Substitutions in a nanobody designed against a DUF4365 protein

The target was a DUF4365 domain-containing protein from Lactobacillales: MKTKLTKQLESTLYQYCLEQGAYVVEEVAMPADKGIVDTLSYQQLPDGQIEWRCYELKVTKADFHSKAKLSFIGHYNYFVLPQQLYLEVQSEIPDHIGVLIYRAFDQRALELAPQPLRTSGFLTVAKKAQRQDLQVEQTPLISHFITSLFVRSIKPSV

The starting nanobody, numbered sequentially rather than by an antibody scheme, was: QVQLVESGGGSVQAGGSLRLSCAASGQTSSIRIMGWFRQAPGKEREGVAALFYSLGRTYYADSVKGRFTVSLDNAKNTVYLQMNSLKPEDTALYYCAAKVFKRRRRGNVIQKSYWGQGTQVTVSA

This is the structural model for those sequences.
């Protein structure tokens, strides 16, 4: 069962990716069944190129140091962390892996908002990811992504 | 609200061709991707082809590459799947699906999928 903070990060990240114009799927198994990406996004660039971004969500120091396999196979790969956790682990993050930090809206901001806020907080870029080559073949990745993108919409709406 | 209606299914001998149609109606301007899926008896639904509207980019599963072509008629809001050199393993119920992005009041964006009811394709040896 996921913690409340984990769900808050997931929802905030999902909206972040959608607002960037990306297509987004959560909990995607990678080829060879060696890992699951917490959030995978597909974005077409103005020049027609495709960018794949992988996001791994960690909410506690124990979670960050766990032996769970990380699937950083995309062109850009990010940790998504609460701000407090980032302060604790930032020196442990490889140079090529980026960081989005989650900050909750404070109670005053929630009370003053002219409309209900879409998420419990927001993300800021603490460190930009460096581009790498795609670490899996693109054709199987696209197939997995498209299937997951459409199939996930079928079941939860009932 | 988007409604999708498939047509063009039927029976054909191996080596033959069929053209499926998927007519979209309703709030069609919000469609970002149209996809074709299929499900054979006892198997999971699988992606066959997709068309990404903004860039005209297409995707094909390896099993159909070179034999199937997806295309769009914007005037009719209709997506086609031309299936050539059909094989018995292409036998399945074929579904059209649309992925939309909706901007709700003041910037809230959601992704939603709509599905047709499917059209049967049967390829005999």

All structures and effects on binding described here were computed, and none has been checked by experiment.

The first candidate changed the nanobody's Phe52 to His in CDR2, where the phenyl ring lay against the target's Tyr23, Tyr42 and Ile146. The substitution was predicted to be damaging. No reliable binding pose emerged, but histidine is smaller and more polar, and probably suited this aromatic and aliphatic patch poorly. The starting sequence remained the working design.

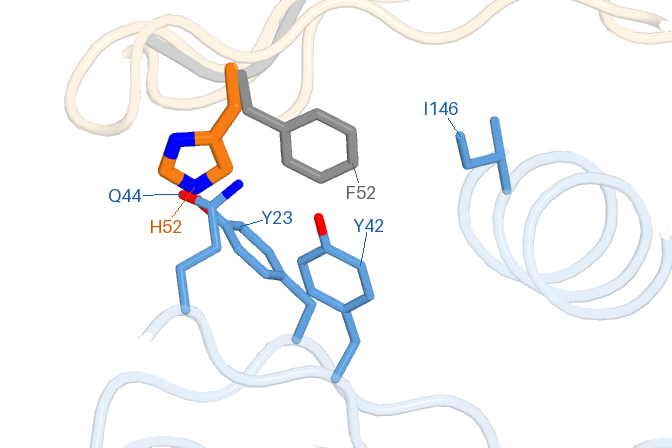
Phe52 to His, overlaid on the earlier pose, with the old side chain gray, the new one orange, and target Tyr23, Tyr42, Gln44 and Ile146 blue. Each close-up shows one of several predicted models, with close polar atoms joined by dashes; only those that persist from model to model count as bonds in the text.

The second candidate changed Phe52 to Met, replacing the same ring. This was predicted to be tolerated, with binding about unchanged. Methionine reached the same target residues, suggesting that a flexible nonpolar chain could stand in for the ring in this setting. The working design kept Phe52.

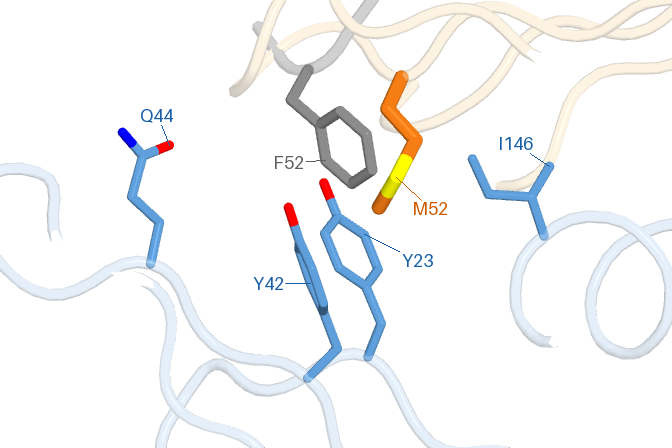
Phe52 to Met, with target Tyr23, Tyr42, Gln44 and Ile146.

Next came Ala97 to Phe together with Phe101 to Tyr, both in CDR3. Ala97 had touched target Phe150, and Phe101 had rested on target Leu18 and Tyr23. The pair was predicted to weaken binding and was dropped. The nanobody could no longer be placed with confidence. A ring at 97 may have crowded Phe150, or the added hydroxyl at 101 may have been hard to accommodate, but the effects could not be separated.

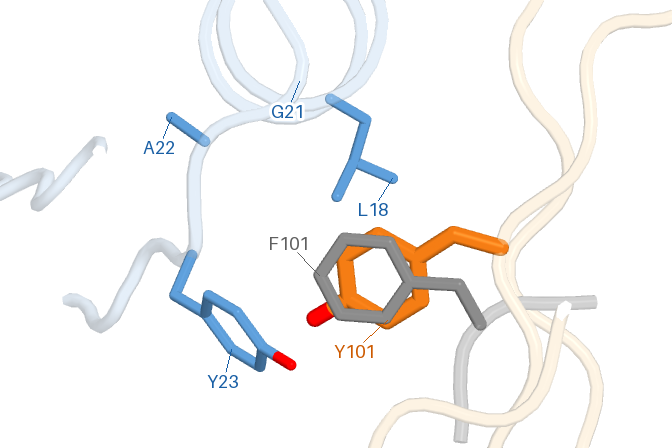
Phe101 to Tyr, with target Leu18, Gly21, Ala22 and Tyr23.

The fourth candidate changed Leu55 to Asp in CDR2, where the leucine had leaned on target Gln44. It was predicted to bind much more tightly and became the working design. Asp55 hydrogen bonded to Gln44, as did the neighboring binder residue Ser54. Binder Tyr59 gained a hydrogen bond to target Tyr42 and stopped packing against target Ser143. In CDR3, Arg103 formed a salt bridge with target Glu19, while Lys99 lost its bond to target Ser153. A carboxylate can accept a hydrogen bond from a glutamine amide, which leucine cannot, and that better match probably contributed alongside the wider adjustments.

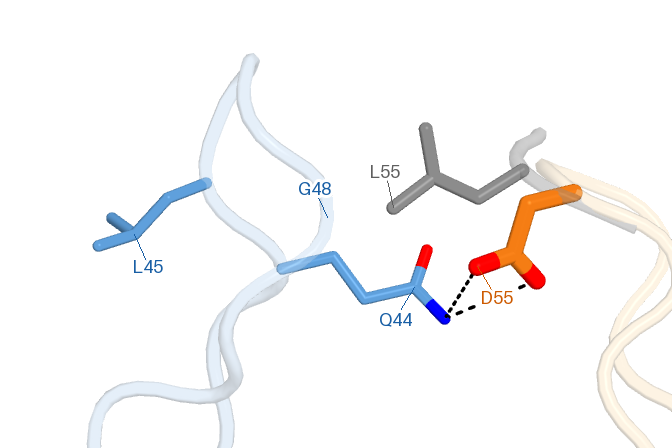
Leu55 to Asp, with target Gln44, Leu45 and Gly48.

Phe52 to Tyr was then combined with Ala97 to Gly. The phenylalanine had contacted target Tyr23, Tyr42 and Ile146, and the alanine target Phe150. The prediction was for far weaker binding, so neither was kept. The modeled pose was too uncertain to read contacts from. A hydroxyl in the nonpolar patch could have been responsible, as could the missing methyl and looser backbone at 97.

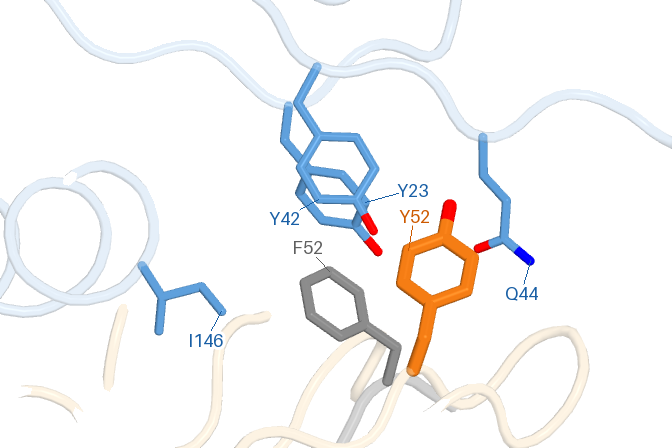
Phe52 to Tyr, with target Tyr23, Tyr42, Gln44 and Ile146.

The sixth candidate changed Val109 to Leu in CDR3. Valine had touched target Leu18, with its backbone hydrogen bonded to target Gln15. This substitution was predicted to be advantageous and joined Asp55 in the working design. Leucine preserved both interactions and also reached target Glu19, so its extra length probably covered this helix better. Elsewhere, the backbone of framework Gly47 gained a hydrogen bond to target Thr147, and binder Phe52 lost contact with target Ile146.

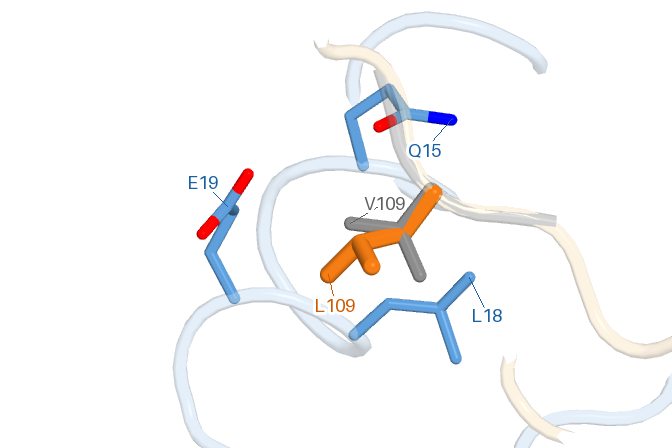
Val109 to Leu, with target Gln15, Leu18 and Glu19.

Leu109 to Tyr followed, replacing the side chain that now lay across target Leu18 and Glu19. It was predicted to be severely damaging, and leucine stayed. Tyrosine kept the same local contacts, and the backbone of binder Gly107 gained a bond to target Arg118. However, binder Gly47, Arg103 and Arg106 lost their respective polar links to target Thr147, Glu19 and the Leu117 backbone. The bulky ring may have displaced the surrounding loop, though its own contacts did not explain the drop.

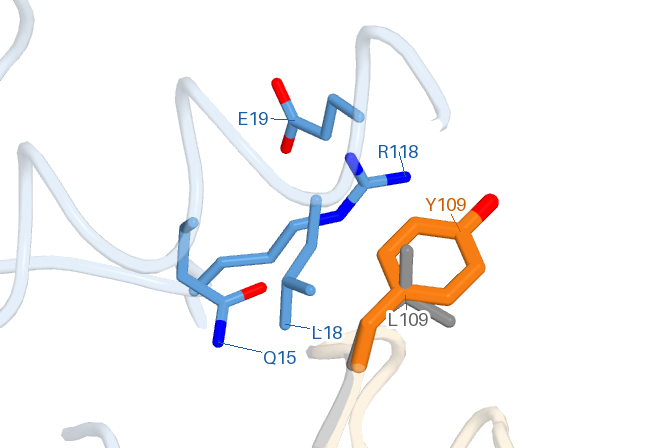
Leu109 to Tyr, with target Gln15, Leu18, Glu19 and Arg118.

The eighth candidate applied Phe52 to Met to the current working design, in which the ring touched target Tyr23 and Tyr42. This time the substitution was predicted to weaken binding, and it was set aside. Methionine still touched both tyrosines, so the contacts offered no clear cause. Perhaps aromatic packing mattered more once Ile146 was out of reach. Tolerance in one background evidently did not guarantee it in another.

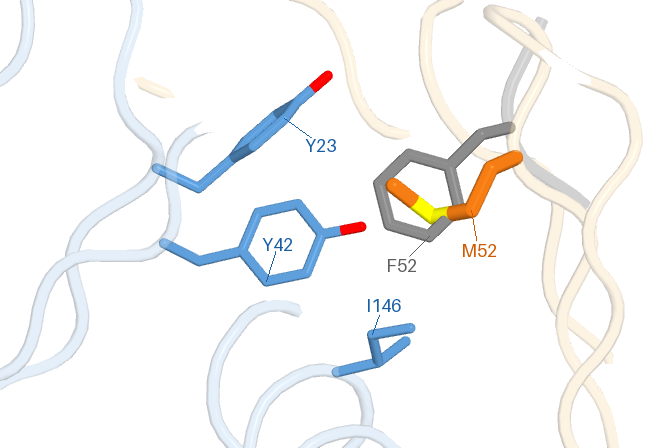
Phe52 to Met, with target Tyr23, Tyr42 and Ile146.

In CDR1, Ile33 to Trp replaced a side chain that sat against target Tyr23 and Phe150. The candidate was predicted to bind much more weakly and was discarded. Tryptophan kept those partners and added target Tyr42 and Ile146, but its binder neighbors paid for it: Phe52 left Tyr23, Tyr59 lost its hydrogen bond to Tyr42, and Ser113 lost one to the Phe150 backbone. The large indole probably crowded a site that was already well filled.

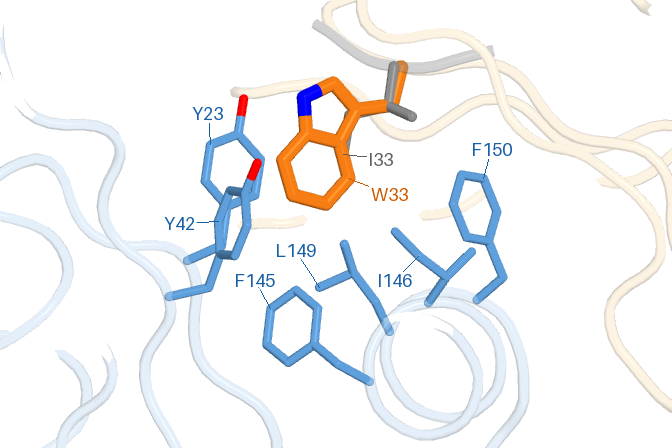
Ile33 to Trp, with target Tyr23, Tyr42, Phe145, Ile146, Leu149 and Phe150.

The tenth candidate paired Asp55 to Arg in CDR2 with Ser113 to Met in CDR3. The old residues had hydrogen bonded to target Gln44 and the Phe150 backbone, respectively. Together the substitutions were predicted to be highly damaging and were not adopted. Arg55 lay along target Gln44 and Pro46 and bonded to the proline's backbone, while Met113 simply rested on Phe150. Both original hydrogen bonds disappeared, along with that from binder Gly47 to target Thr147. The new contacts apparently did not compensate, though neither substitution could be blamed alone.

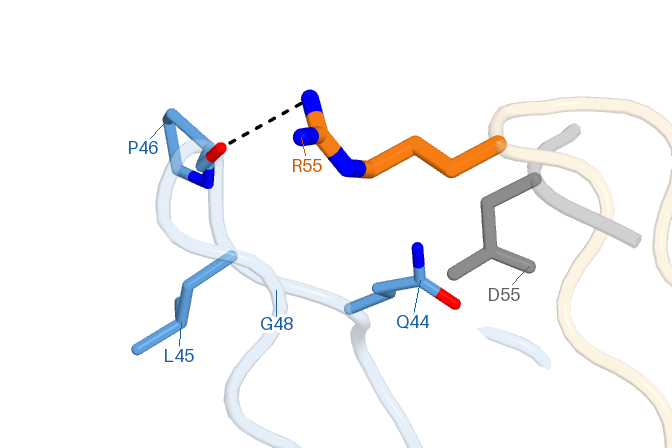
Asp55 to Arg, with target Gln44, Leu45, Pro46 and Gly48.

Leu109 to His again altered the residue covering target Leu18 and Glu19. Predicted binding was essentially unchanged, and the working design kept leucine. Histidine retained the local contacts and added a hydrogen bond to Glu19, and some extra packing appeared elsewhere. Meanwhile, binder Arg103 lost its salt bridge to that glutamate, and binder Gly47 and Tyr59 lost their hydrogen bonds. The gains and losses plausibly canceled.

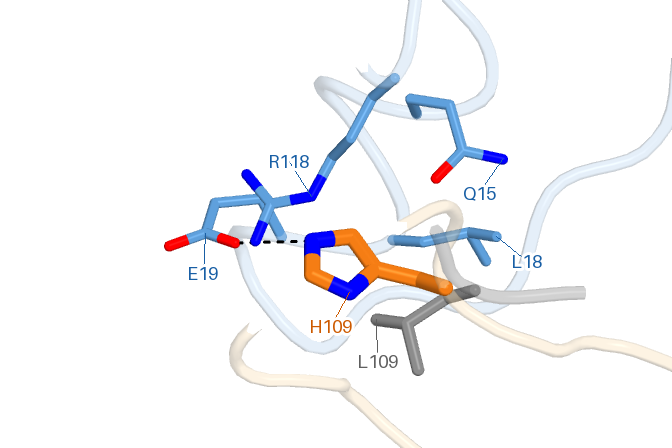
Leu109 to His, with target Gln15, Leu18, Glu19 and Arg118.

The twelfth candidate changed Leu109 to Asp, at the same site over target Leu18 and Glu19. Weaker binding was predicted, so leucine again remained. Aspartate left both residues, instead engaging target Gln15 and forming a salt bridge with target Arg118. Lost nonpolar cover and a negative charge near Glu19 may have outweighed these gains. The bond from binder Arg106 to target Leu117 also broke, as it had with tyrosine but not histidine, hinting that the seating of the loop mattered.

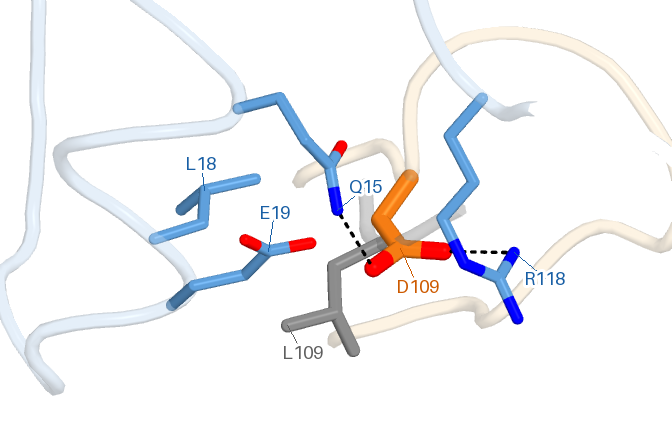
Leu109 to Asp, with target Gln15, Leu18, Glu19 and Arg118.

Tyr53 to Arg in CDR2 was next tried with Phe101 to Ile in CDR3. Tyr53 had made no consistent contact with the target, whereas Phe101 had touched target Leu18 and Tyr23. The combination was predicted to be advantageous, and both substitutions entered the working design. Arg53 also found no lasting partner, and Ile101 kept only Tyr23, so the contacts did not explain the gain. An effect on loop shape or surface charge was possible, but neither substitution was tested alone.

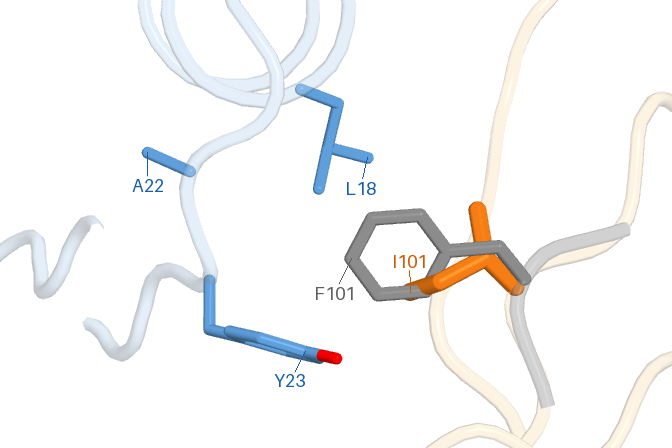
Phe101 to Ile, with target Leu18, Ala22 and Tyr23.

The fourteenth candidate combined Asp55 to Asn with Gly107 to His. Asp55 had hydrogen bonded to target Gln44, and Gly107 in CDR3 had only grazed target Glu19 and Arg118. This candidate was predicted to bind more weakly and was not retained. Asn55 still bonded to Gln44, and His107 merely brushed target Pro116 and Arg118. Binder Asn108 gained contacts, while the backbone of binder Gln111 lost its bond to target Tyr14. Either the missing charge at 55 or the loss of glycine's flexibility could have been the cause.

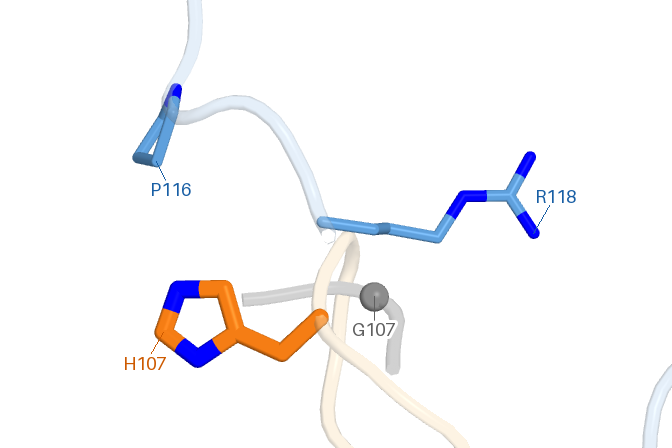
Gly107 to His, with target Pro116 and Arg118.

Another candidate changed Arg57 to Leu and Tyr59 to Ala, both in CDR2. Arg57 had bonded to the target's Gly48 backbone and lain against its Ile50, while Tyr59 had bonded to target Tyr42 and covered Ile142 and Ile146. Binding was predicted to be far weaker, and the working design stood. Leu57 scarcely reached Ile50, Ala59 retained only Ile142, and both hydrogen bonds were gone. The longer side chains probably mattered because each supplied a polar group as well as packing, though their separate shares were unknown.

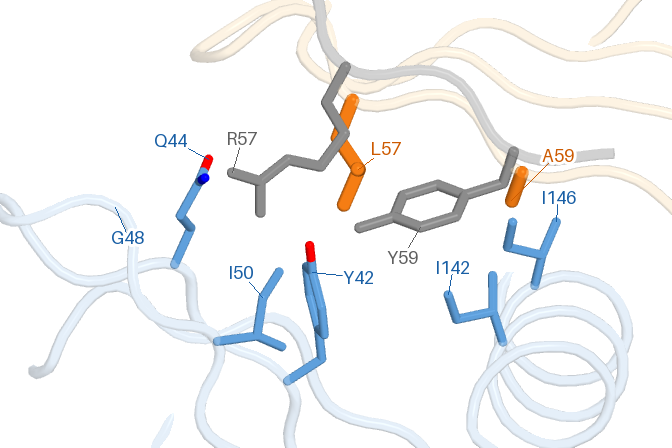
Tyr59 to Ala and Arg57 to Leu, with target Tyr42, Gln44, Gly48, Ile50, Ile142 and Ile146.

The best design overall carried Tyr53 to Arg, Leu55 to Asp, Phe101 to Ile and Val109 to Leu. It had a confidently modeled interface and was predicted to bind much more tightly than the starting nanobody.

Its sequence was: QVQLVESGGGSVQAGGSLRLSCAASGQTSSIRIMGWFRQAPGKEREGVAALFRSDGRTYYADSVKGRFTVSLDNAKNTVYLQMNSLKPEDTALYYCAAKVIKRRRRGNLIQKSYWGQGTQVTVSA

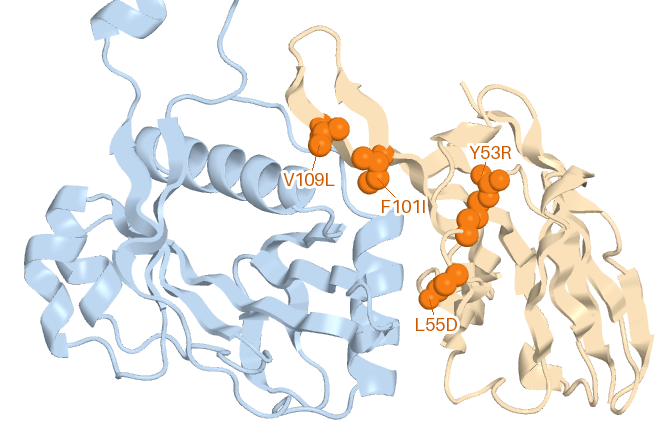
The final complex, with the target pale blue, the binder pale orange, and side chains that differ from the start as orange spheres.

For this target, the predictions favored a closely fitted nonpolar center over its Tyr23, Tyr42, Ile146 and Phe150. The binder supplied this with Ile33, Ala50, Phe52, Ala97 and Ile101, supported by framework Phe37 and Trp115. Phenylalanine was the most dependable choice at 52. Around that center, the models favored aspartate at 55 facing target Gln44, with Arg57 and Tyr59 retained for their hydrogen bonds and packing. At binder position 109, they preferred a medium-sized side chain, leucine or histidine, spanning target Leu18 and Glu19. Arg53 and Ile101 were supported only as a pair.

The predictions argued against tryptophan at 33, histidine at 52, tyrosine or aspartate at 109, and shortening 57 and 59 together. Extra contacts did not reliably improve predicted binding, particularly when they came at the expense of interactions the binder already had.